Target, an XRE family transcriptional regulator from Eubacteriales: MTEEEKRFHEKVAGRLFEMRDAAGMTQEKLAEKAGVQSNSIHRYEVADRKIGLYTAVKVADALNTTVERLIPEEYIHKTEKTDIEREAEDVFHQLSPEEQKMLLRQMKGLLAVPA

Starting antibody Fv, numbered sequentially along each chain, with residues marked heavy or light to distinguish them from the target's: VH: DVQLQESGPSLVKPSQTLSLTCSVTGDSISLVIWSWIRKFPGNRLEYMGYVSLEGRTFYNPSLKSRISITRDTSKNQYYLDLNSVTTEDTATYYCANFLLSYWGQGTLVTVSA VL: DIVLTQSPATLSVTPGNSVSLSCRASQSSDILPHWYQQKSHESPRLLIKATSTLESGIPSRFSGSGSGTDFTLSINSVETEDFGMYFCQQNHDRGVTFGGGTKLEIK

Predicted structure:
């Protein structure tokens, strides 16, 4: 394991600890909720065991968060949304479920318009 | 590579506040959880506490009313303040990461009248 | 908090012989103690992570074992650079504690 990879896992370990501690959850409780062995969380938090993607998903779900939050920021690629994309999301979230469904049908209708 | 260096006074009078700085190079302090540890004469180690990624702190219960750990991300430094010191606080003080896998060189602080 | 008791307090050994250092936990709670070496005028150095995982750059003559409440650091064929203090440490949940240390010295 390279020094860069070792440091990556040490930073993942710190992020896991931070999110678990913020949730007020013991390592044992998180392990139970994520469906892993009781000492697996401890091994991840001391960077003794690499956390695999499937396990990271289960752990993130158990913490009500995303796998992205486990990844050190220097490894995250961010895409920028246009102003209209941002406004569209804001408007969509303000609609009722029925209105959302109706709007989605209208948008799909536009995609079906022949050139 | 990450390097840690402790700095501060080597002599503090009883009842005063012991204040130390850990200067970090090679990484941003906001990406790591940082610790303070001390070693007493007689080779006993004591974990003092940490400051987390989001600035939360943990303090050893034996020190809770006297200890403060803070950080300044713009200076890439974190700090230890220990109030109301006595001669029993004479020790070598270390900064380290949360996993205690790399340490500063240590600084001896003597508390004496 | 979990108390770690190390024994013996001092261990005298002739270079070339093998030794075992003991760390006993006050309770069984799935802890995975770490082992550190500290030589005179140096900072602690991590030797063994999570009971048995050898840290990068540490000689293979060092090994760790144990479970429950009893943990052991073994040094096979002690070399002169090995003399110094050895500490076990645990960080189960928010509790972080060190053992009292074992001084390894030349016989």
């Amino acid at each position: 394991m390279t020094e860069e990879e070792k440091r990556f896992h040490e930073k993942v370990a710190g992020r896991l600890f931070e999110m678990r501690d913020a949730a007020g959850m013991t390592q044992e409780k998180l392990a139970e909720k994520a469906g892993v062995q009781s000492n697996s969380i401890h091994r991840y938090e001391v960077a003794d065991r690499k956390i695999g993607l499937y396990t990271a998903v289960k752990v993130a779900d158990a913490l009500n968060t995303t796998v992205e939050r486990l990844i050190p920021e220097e490894y995250i690629h961010k895409t920028e949304k246009t102003d209209i994309e941002r406004e569209a999301e804001d408007v969509f979230h303000q609609l009722s479920p029925e209105e959302q469904k109706m709007l989605l049908r209208q948008m799909k209708g536009l995609l079906a318009v022949p050139a | 590579d990450v390097q840690l260096q402790e700095s501060g006074p080597s002599l503090v009078k009883p009842s005063q506040t012991l204040s130390l700085t850990c200067s970090v190079t090679g990484d941003s302090i906001s990406l790591v959880i940082w610790s303070w540890i001390r070693k007493f004469p007689g080779n006993r180690l004591e974990y003092m506490g940490y400051v987390s990624l989001e600035g939360r702190t943990f303090y050893n219960p034996s020190l809770k009313s006297r200890i403060s750990i803070t950080r300044d991300t713009s200076k890439n430094q974190y700090y230890l303040d220990l109030n109301s010191v006595t001669t029993e606080d004479t020790a070598t003080y270390y900064c380290a990461n949360f996993l205690l896998s790399y340490w500063g060189q240590g600084t001896l602080v003597t508390v004496s009248a | 908090d979990i108390v770690l008791t190390q024994s013996p307090a001092t261990l005298s050994v002739t270079p070339g012989n093998s030794v075992s250092l003991s760390c006993r936990a006050s309770q069984s709670s799935d802890i995975l103690p770490h082992w550190y070496q500290q030589k005179s005028h140096e900072s602690p150095r991590l030797l063994i992570k999570a009971t048995s995982t050898l840290e990068s750059g540490i000689p293979s003559r060092f090994s760790g074992s144990g479970s429950g409440t009893d943990f052991t650091l073994s040094i096979n064929s002690v070399e002169t650079e090995d003399f110094g203090m050895y500490f076990c440490q645990q960080n189960h949940d928010r509790g972080v504690t060190f053992g009292g240390g074992t001084k390894l010295e030349i016989k």

All structures and binding effects here are computed rather than measured, so they may be mistaken.

## Trial 1

How does heavy L31M + light N91T compare with the start?

Result: It ranks about the same and is set aside. Both original residues only graze the target. Heavy Met31 now rests against Pro72 and Glu73, and the backbone of light Thr91 hydrogen-bonds to His42, with no apparent net benefit.

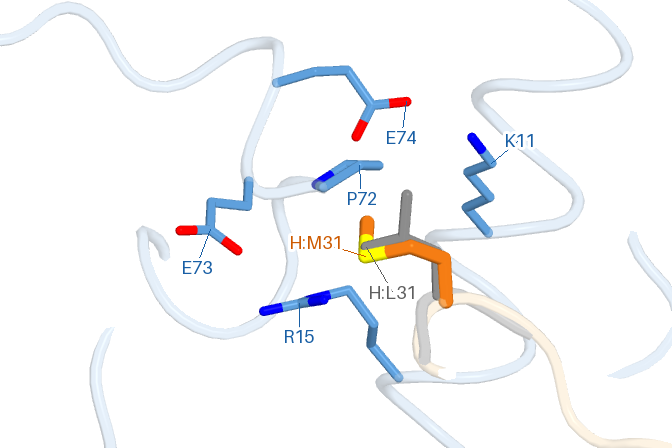
Heavy L31M near Lys11, Pro72 and Glu73, with the old side chain gray, the new one orange and target residues blue. Dashes in these pictures mark polar contacts in a single prediction; the text follows the consensus of the predictions, so the two can differ.

## Trial 2

What does heavy D27L + Y50F + L99Y do?

Result: It scores below the start. Heavy Tyr99 adds hydrogen bonds to the backbone of Glu10, Gly14 and Glu45, and heavy Phe50 stays against Phe17. However, heavy Leu27 cannot keep the aspartate's salt bridge with Lys11, and heavy Ser101 loses its bond to Glu10. These losses may outweigh the gains.

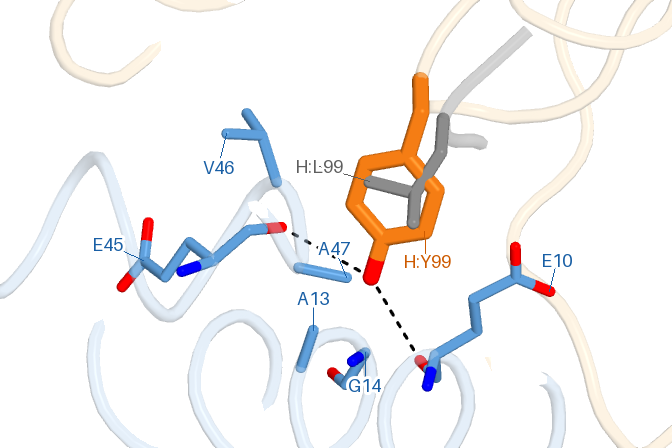
Heavy L99Y among Glu10, Gly14, Glu45 and Val46.

## Trial 3

What follows from heavy G26S + S101R + light L32S?

Result: It ranks far worse, and the model cannot place the antibody reliably. Heavy Ser101 had hydrogen-bonded to Glu10, and light Leu32 had lain against His42 and Arg43. A bulky arginine at the first site or lost packing at the second could be responsible, though neither is tested alone.

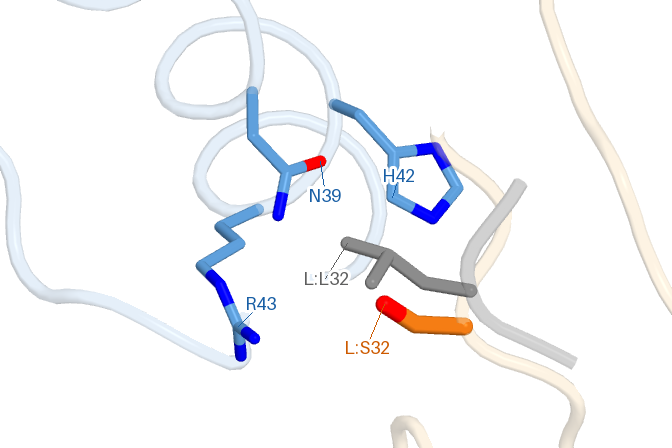
Light L32S beside Asn39, His42 and Arg43.

## Trial 4

How does heavy Y50H + L53F + light D30Y fare?

Result: Predicted binding is essentially unchanged, so the start remains the running best. Heavy His50 still meets Phe17, and heavy Phe53 still covers Arg15 and Glu18. Light Tyr30 trades a hydrogen bond to Ser38 for packing along Glu28, Ser38 and Asn39, perhaps offsetting several hydrogen bonds lost at Glu18.

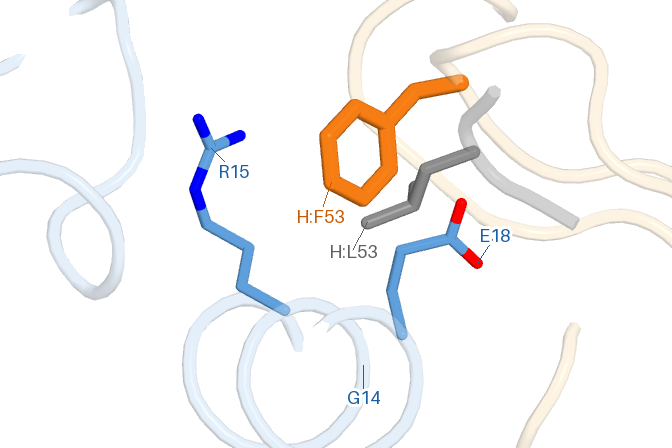
Heavy L53F beside Gly14, Arg15 and Glu18.

## Trial 5

What is the effect of light E55M + N91G?

Result: The predicted effect is negative. Light Met55 gives up the salt bridge with Lys6, light Gly91 loses a faint touch on His42 and Val46, and heavy Ser101 lets go of Glu10. Lost polar contacts may contribute, as may glycine's extra flexibility.

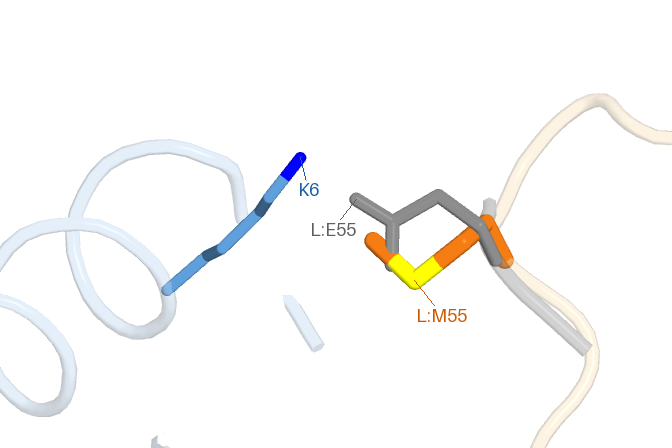
Light E55M next to Lys6.

## Trial 6

How does the model treat heavy I33Y + R56Y?

Result: The design is much less likely to bind, by the model. Heavy Tyr33 gains hydrogen bonds to Glu18 and the Gly14 backbone but leaves Phe17. Heavy Tyr56 hardly reaches the target, whereas the arginine formed salt bridges with both Glu18 and Asp21. Removing the positive partner of this acidic pair is a plausible cause.

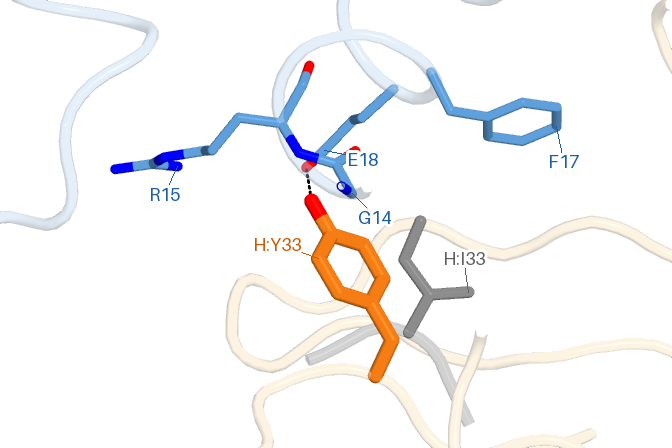
Heavy I33Y near Gly14, Phe17 and Glu18.

## Trial 7

Where does heavy E54K + light D30N + H92L rank?

Result: It scores above the start and becomes the running best. Heavy Lys54 keeps the contacts with Glu18 without setting one negative charge against another, a likely benefit even though it now lies near the positive Arg69. Light Asn30 swaps the Ser38 bond for one from its own backbone to His42, while light Leu92 remains peripheral.

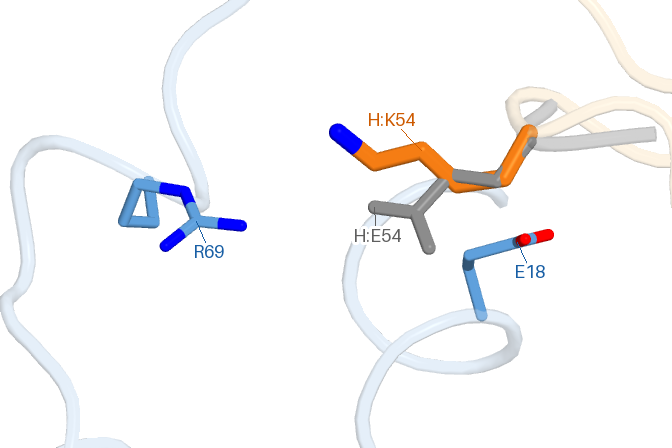
Heavy E54K with Glu18 and Arg69.

## Trial 8

What happens with heavy F98E + light D93E?

Result: It scores far below the running best. Heavy Phe98 had packed against Phe17, and the glutamate touches Gly14 instead. Light Glu93 keeps the Arg20 salt bridge, but its backbone no longer bonds to Arg20 and Gln27. Putting a charge in place of an aromatic contact probably accounts for part of the drop.

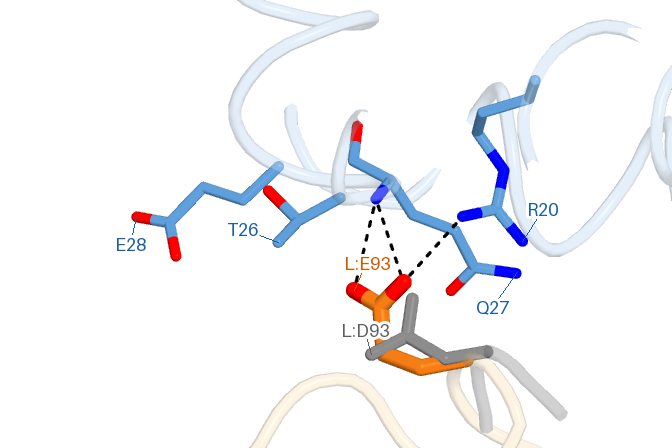
Light D93E near Arg20, Thr26 and Gln27.

## Trial 9

What comes of heavy L31N + light D93Y?

Result: The ranking barely moves, and neither mutation is kept. Heavy Asn31 loses a backbone bond to Arg15, and light Tyr93 abandons Arg20, Thr26 and Gln27 altogether. Heavy Tyr102 picks up Arg7, but the contacts do not really explain why these losses cost so little.

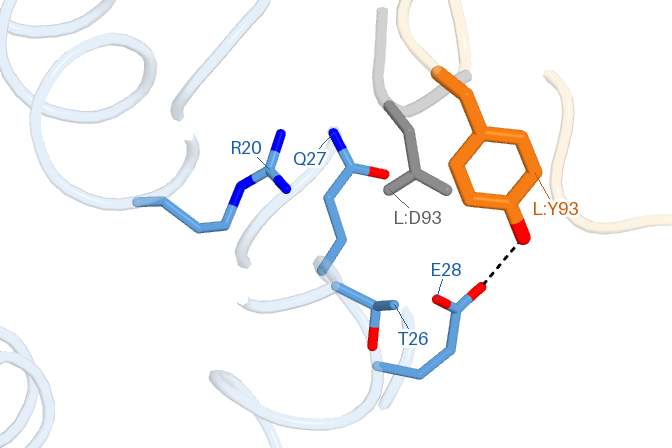
Light D93Y with Arg20, Thr26 and Gln27.

## Trial 10

How does heavy L31S + light T53R + D93L compare?

Result: It is predicted to impair binding. Light Arg53 turns a hydrogen bond with Asp48 into a salt bridge, but heavy Ser31 and light Leu93 shed much the same contacts as in trial 9. This time heavy Arg56 also loses its salt bridge with Glu18, which may make the difference.

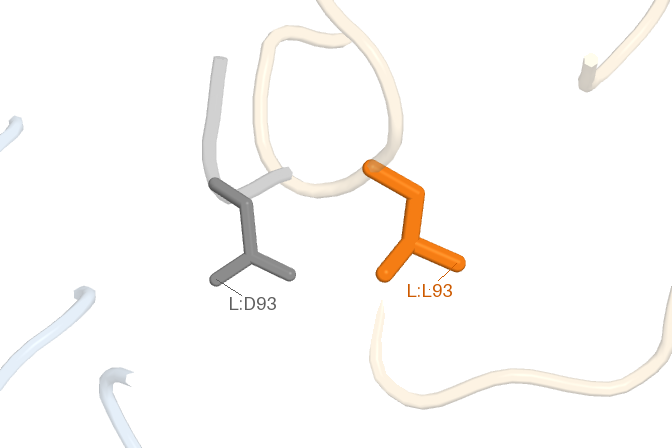
Light D93L, with the old binder laid onto the new pose and no target residue close enough to draw.

## Trial 11

What does heavy I29V + L53F change?

Result: The predicted effect is positive, making this the running best. Heavy position 29 stays off the target. Heavy Phe53 spreads over Gly14 as well as Arg15 and Glu18, although backbone bonds to Glu18 disappear. A flat ring may suit the helix surface that glycine leaves exposed, but L53F brought no net gain with other partners in trial 4.

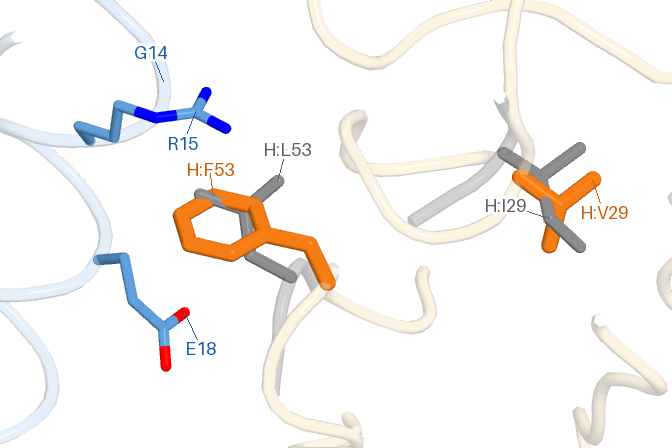
Heavy L53F and I29V, with Gly14, Arg15 and Glu18.

## Trial 12

How does heavy S52D + Y102W + light R94E fare?

Result: It ranks far worse, with no dependable binding arrangement in the model. Heavy Ser52 had hydrogen-bonded to Glu18, and light Arg94 had paired with Asp21. Both become acids where the target is already acidic, so repulsion is a likely explanation. Heavy Tyr102 had only brushed the target.

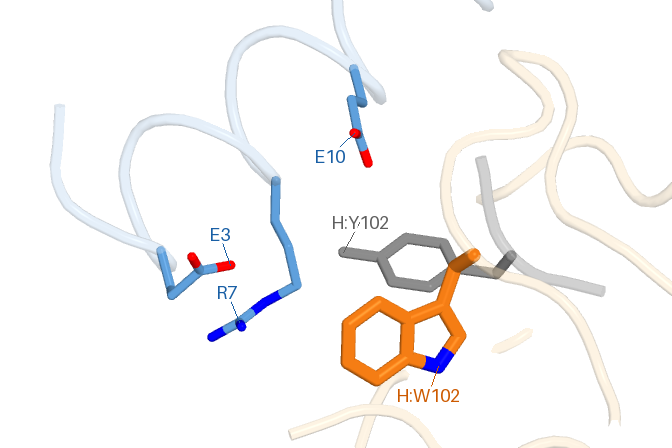
Heavy Y102W near Glu3, Arg7 and Glu10.

## Trial 13

What is the effect of light N30R + T53S + E55I?

Result: It scores level with the running best and is not adopted. Light Arg30 adds a salt bridge with Glu28 and a hydrogen bond to Ser38, while light Ser53 still bonds to Asp48. Light Ile55 forfeits the Lys6 salt bridge, so gain and loss may cancel.

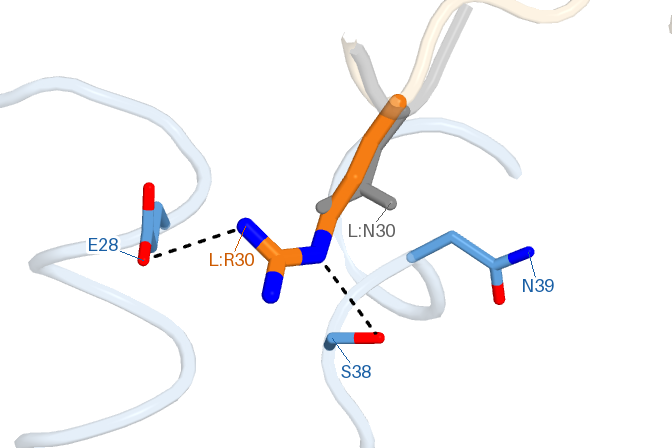
Light N30R beside Glu28, Ser38 and Asn39.

## Trial 14

Where does heavy L31I + light N30L + L32M land?

Result: The design is less likely to bind, by the model. Light Leu30 adds packing on Glu28 and Ser38, and light Met32 on Asn39. Yet hydrogen bonds vanish from heavy 31 to Arg15, from light 30 and 91 to His42, and from the light 93 backbone to Arg20 and Gln27. Nonpolar contact seems a poor substitute on this polar surface.

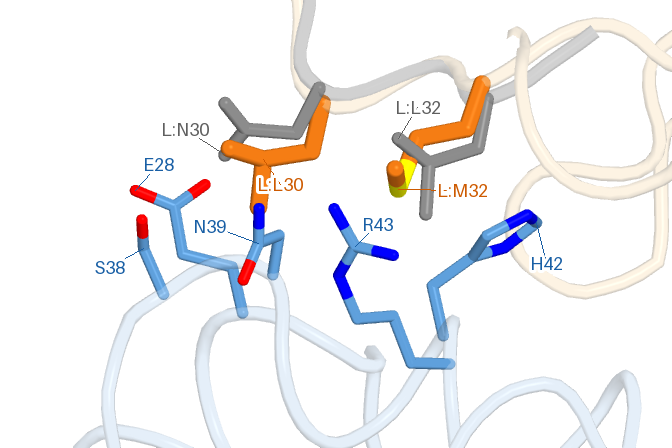
Light L32M and N30L near Glu28, Ser38, Asn39, His42 and Arg43.

## Trial 15

What follows from heavy D27G + light D93E?

Result: It ranks worse. Heavy Gly27 has no side chain to pair with Lys11, and light Glu93 again keeps the Arg20 salt bridge while losing its own backbone bonds. Heavy Ile33 also slips off Phe17. The parallel with trial 2 suggests that the acid at heavy 27 matters.

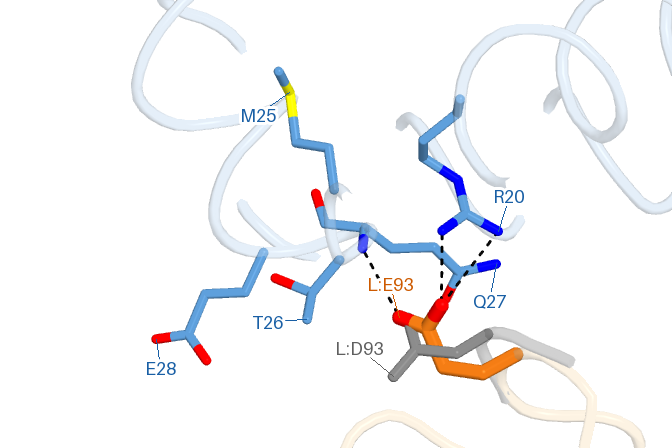
Light D93E near Arg20, Met25, Thr26 and Gln27.

## Trial 16

What does heavy L31T + S101N + light P33L do?

Result: It is predicted to improve binding and becomes the running best. Heavy Ser101 had come to sit just short of Glu10, and the longer asparagine restores the hydrogen bond, the most visible reason for the gain. Heavy Thr31 loses the backbone bond to Arg15. Light 33 stays clear of the target, though replacing proline could affect its loop.

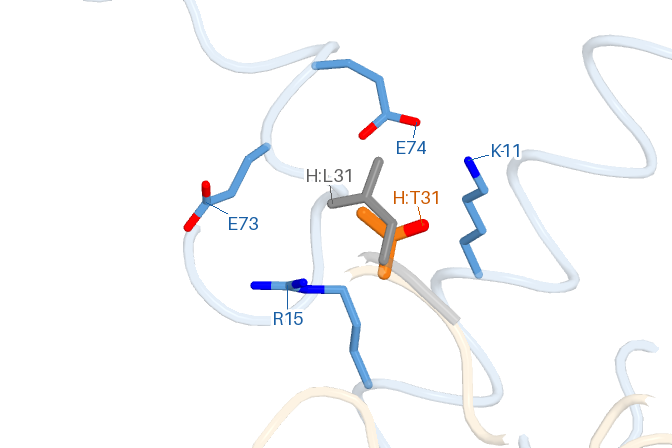
Heavy L31T near Lys11, Arg15, Glu73 and Glu74.

## Trial 17

How does heavy S30G + V32D + S52N compare?

Result: The predicted effect is neutral, so the running best stands. Heavy Gly30 makes no contact, heavy Asp32 settles against Lys11, and heavy Thr31 gains bonds to Lys11 and Arg15. In apparent exchange, heavy Asn52 loses the serine's bond to Glu18 and heavy Tyr50 its bond to Asp21.

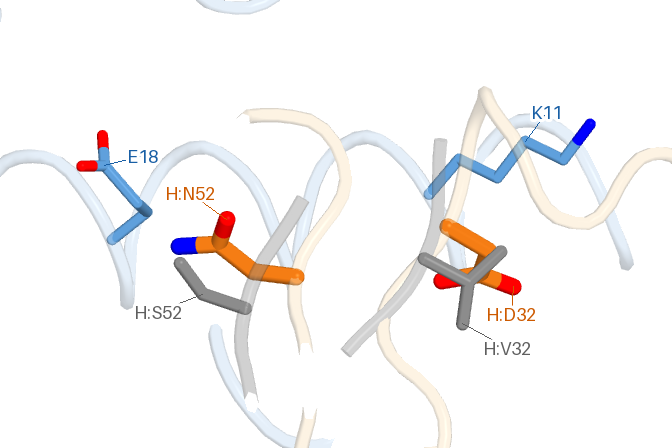
Heavy V32D and S52N with Lys11 and Glu18.

## Trial 18

What happens with heavy G26L + light A50P + R94A?

Result: It scores far below the running best. Light Ala94 still touches Phe17 but cannot form the salt bridge with Asp21. Light Pro50 adds contact with Val46, while light His34 leaves that residue and light Lys49 loses its bond to the Ala47 backbone. Heavy Leu26 makes no contact. The missing charge and a proline-distorted loop are both plausible causes.

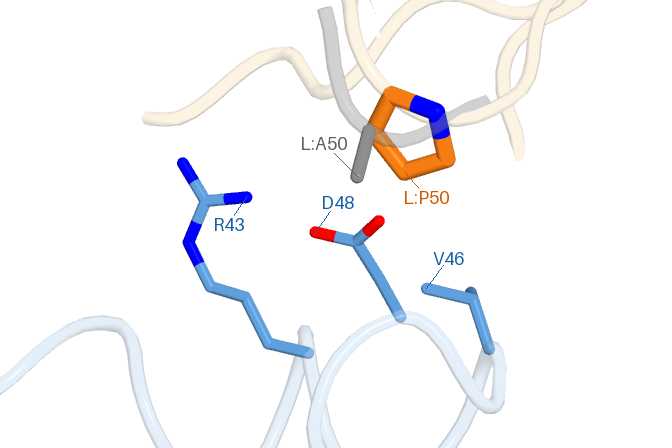
Light A50P near Arg43, Val46 and Asp48.

## The final design

The overall best comes from trial 16 and ranks far better than the start, with a confidently predicted interface. It carries heavy I29V + L31T + L53F + E54K + S101N and light D30N + H92L + P33L.

Final sequence: VH: DVQLQESGPSLVKPSQTLSLTCSVTGDSVSTVIWSWIRKFPGNRLEYMGYVSFKGRTFYNPSLKSRISITRDTSKNQYYLDLNSVTTEDTATYYCANFLLNYWGQGTLVTVSA VL: DIVLTQSPATLSVTPGNSVSLSCRASQSSNILLHWYQQKSHESPRLLIKATSTLESGIPSRFSGSGSGTDFTLSINSVETEDFGMYFCQQNLDRGVTFGGGTKLEIK

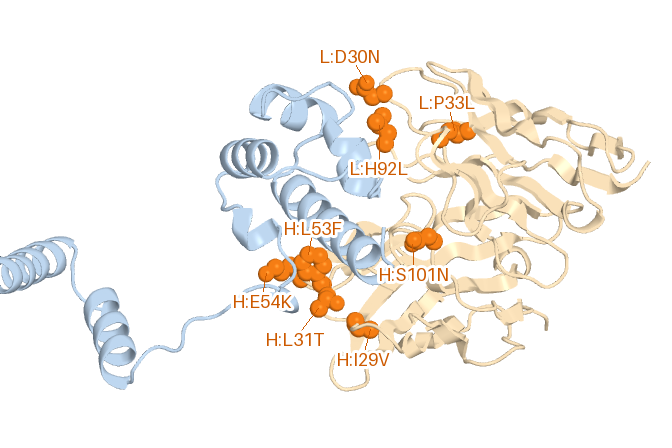
The final complex, with the target pale blue, the binder pale orange and side chains that differ from the start as orange spheres.

## What the target wants

The predictions favor positive and hydrogen-bonding groups facing Glu18 and Asp21: heavy Arg56, Lys54, Ser52 and Tyr50, and light Arg94. Beside them, they favor nonpolar packing, with heavy Ile33, Tyr50 and Phe98 around Phe17, heavy Phe53 over Arg15 and Glu18, heavy Leu99 and light His34 on Val46, and light Leu32 on His42 and Arg43.

Around this core, the favored design pairs heavy Asp27 with Arg7 and Lys11, and hydrogen-bonds heavy Asn101 to Glu10, light Asn91 to His42 and light Thr53 to Asp48. Light Glu55 meets Lys6 and light Asp93 meets Arg20, though each can be replaced without net loss in one combination.

The predictions argue against acids facing Glu18 or Asp21, a charge in place of heavy Phe98, removing heavy Asp27 or either key arginine, and trading hydrogen bonds for extra nonpolar contact. Since every trial combines mutations, these preferences for single positions remain inferences.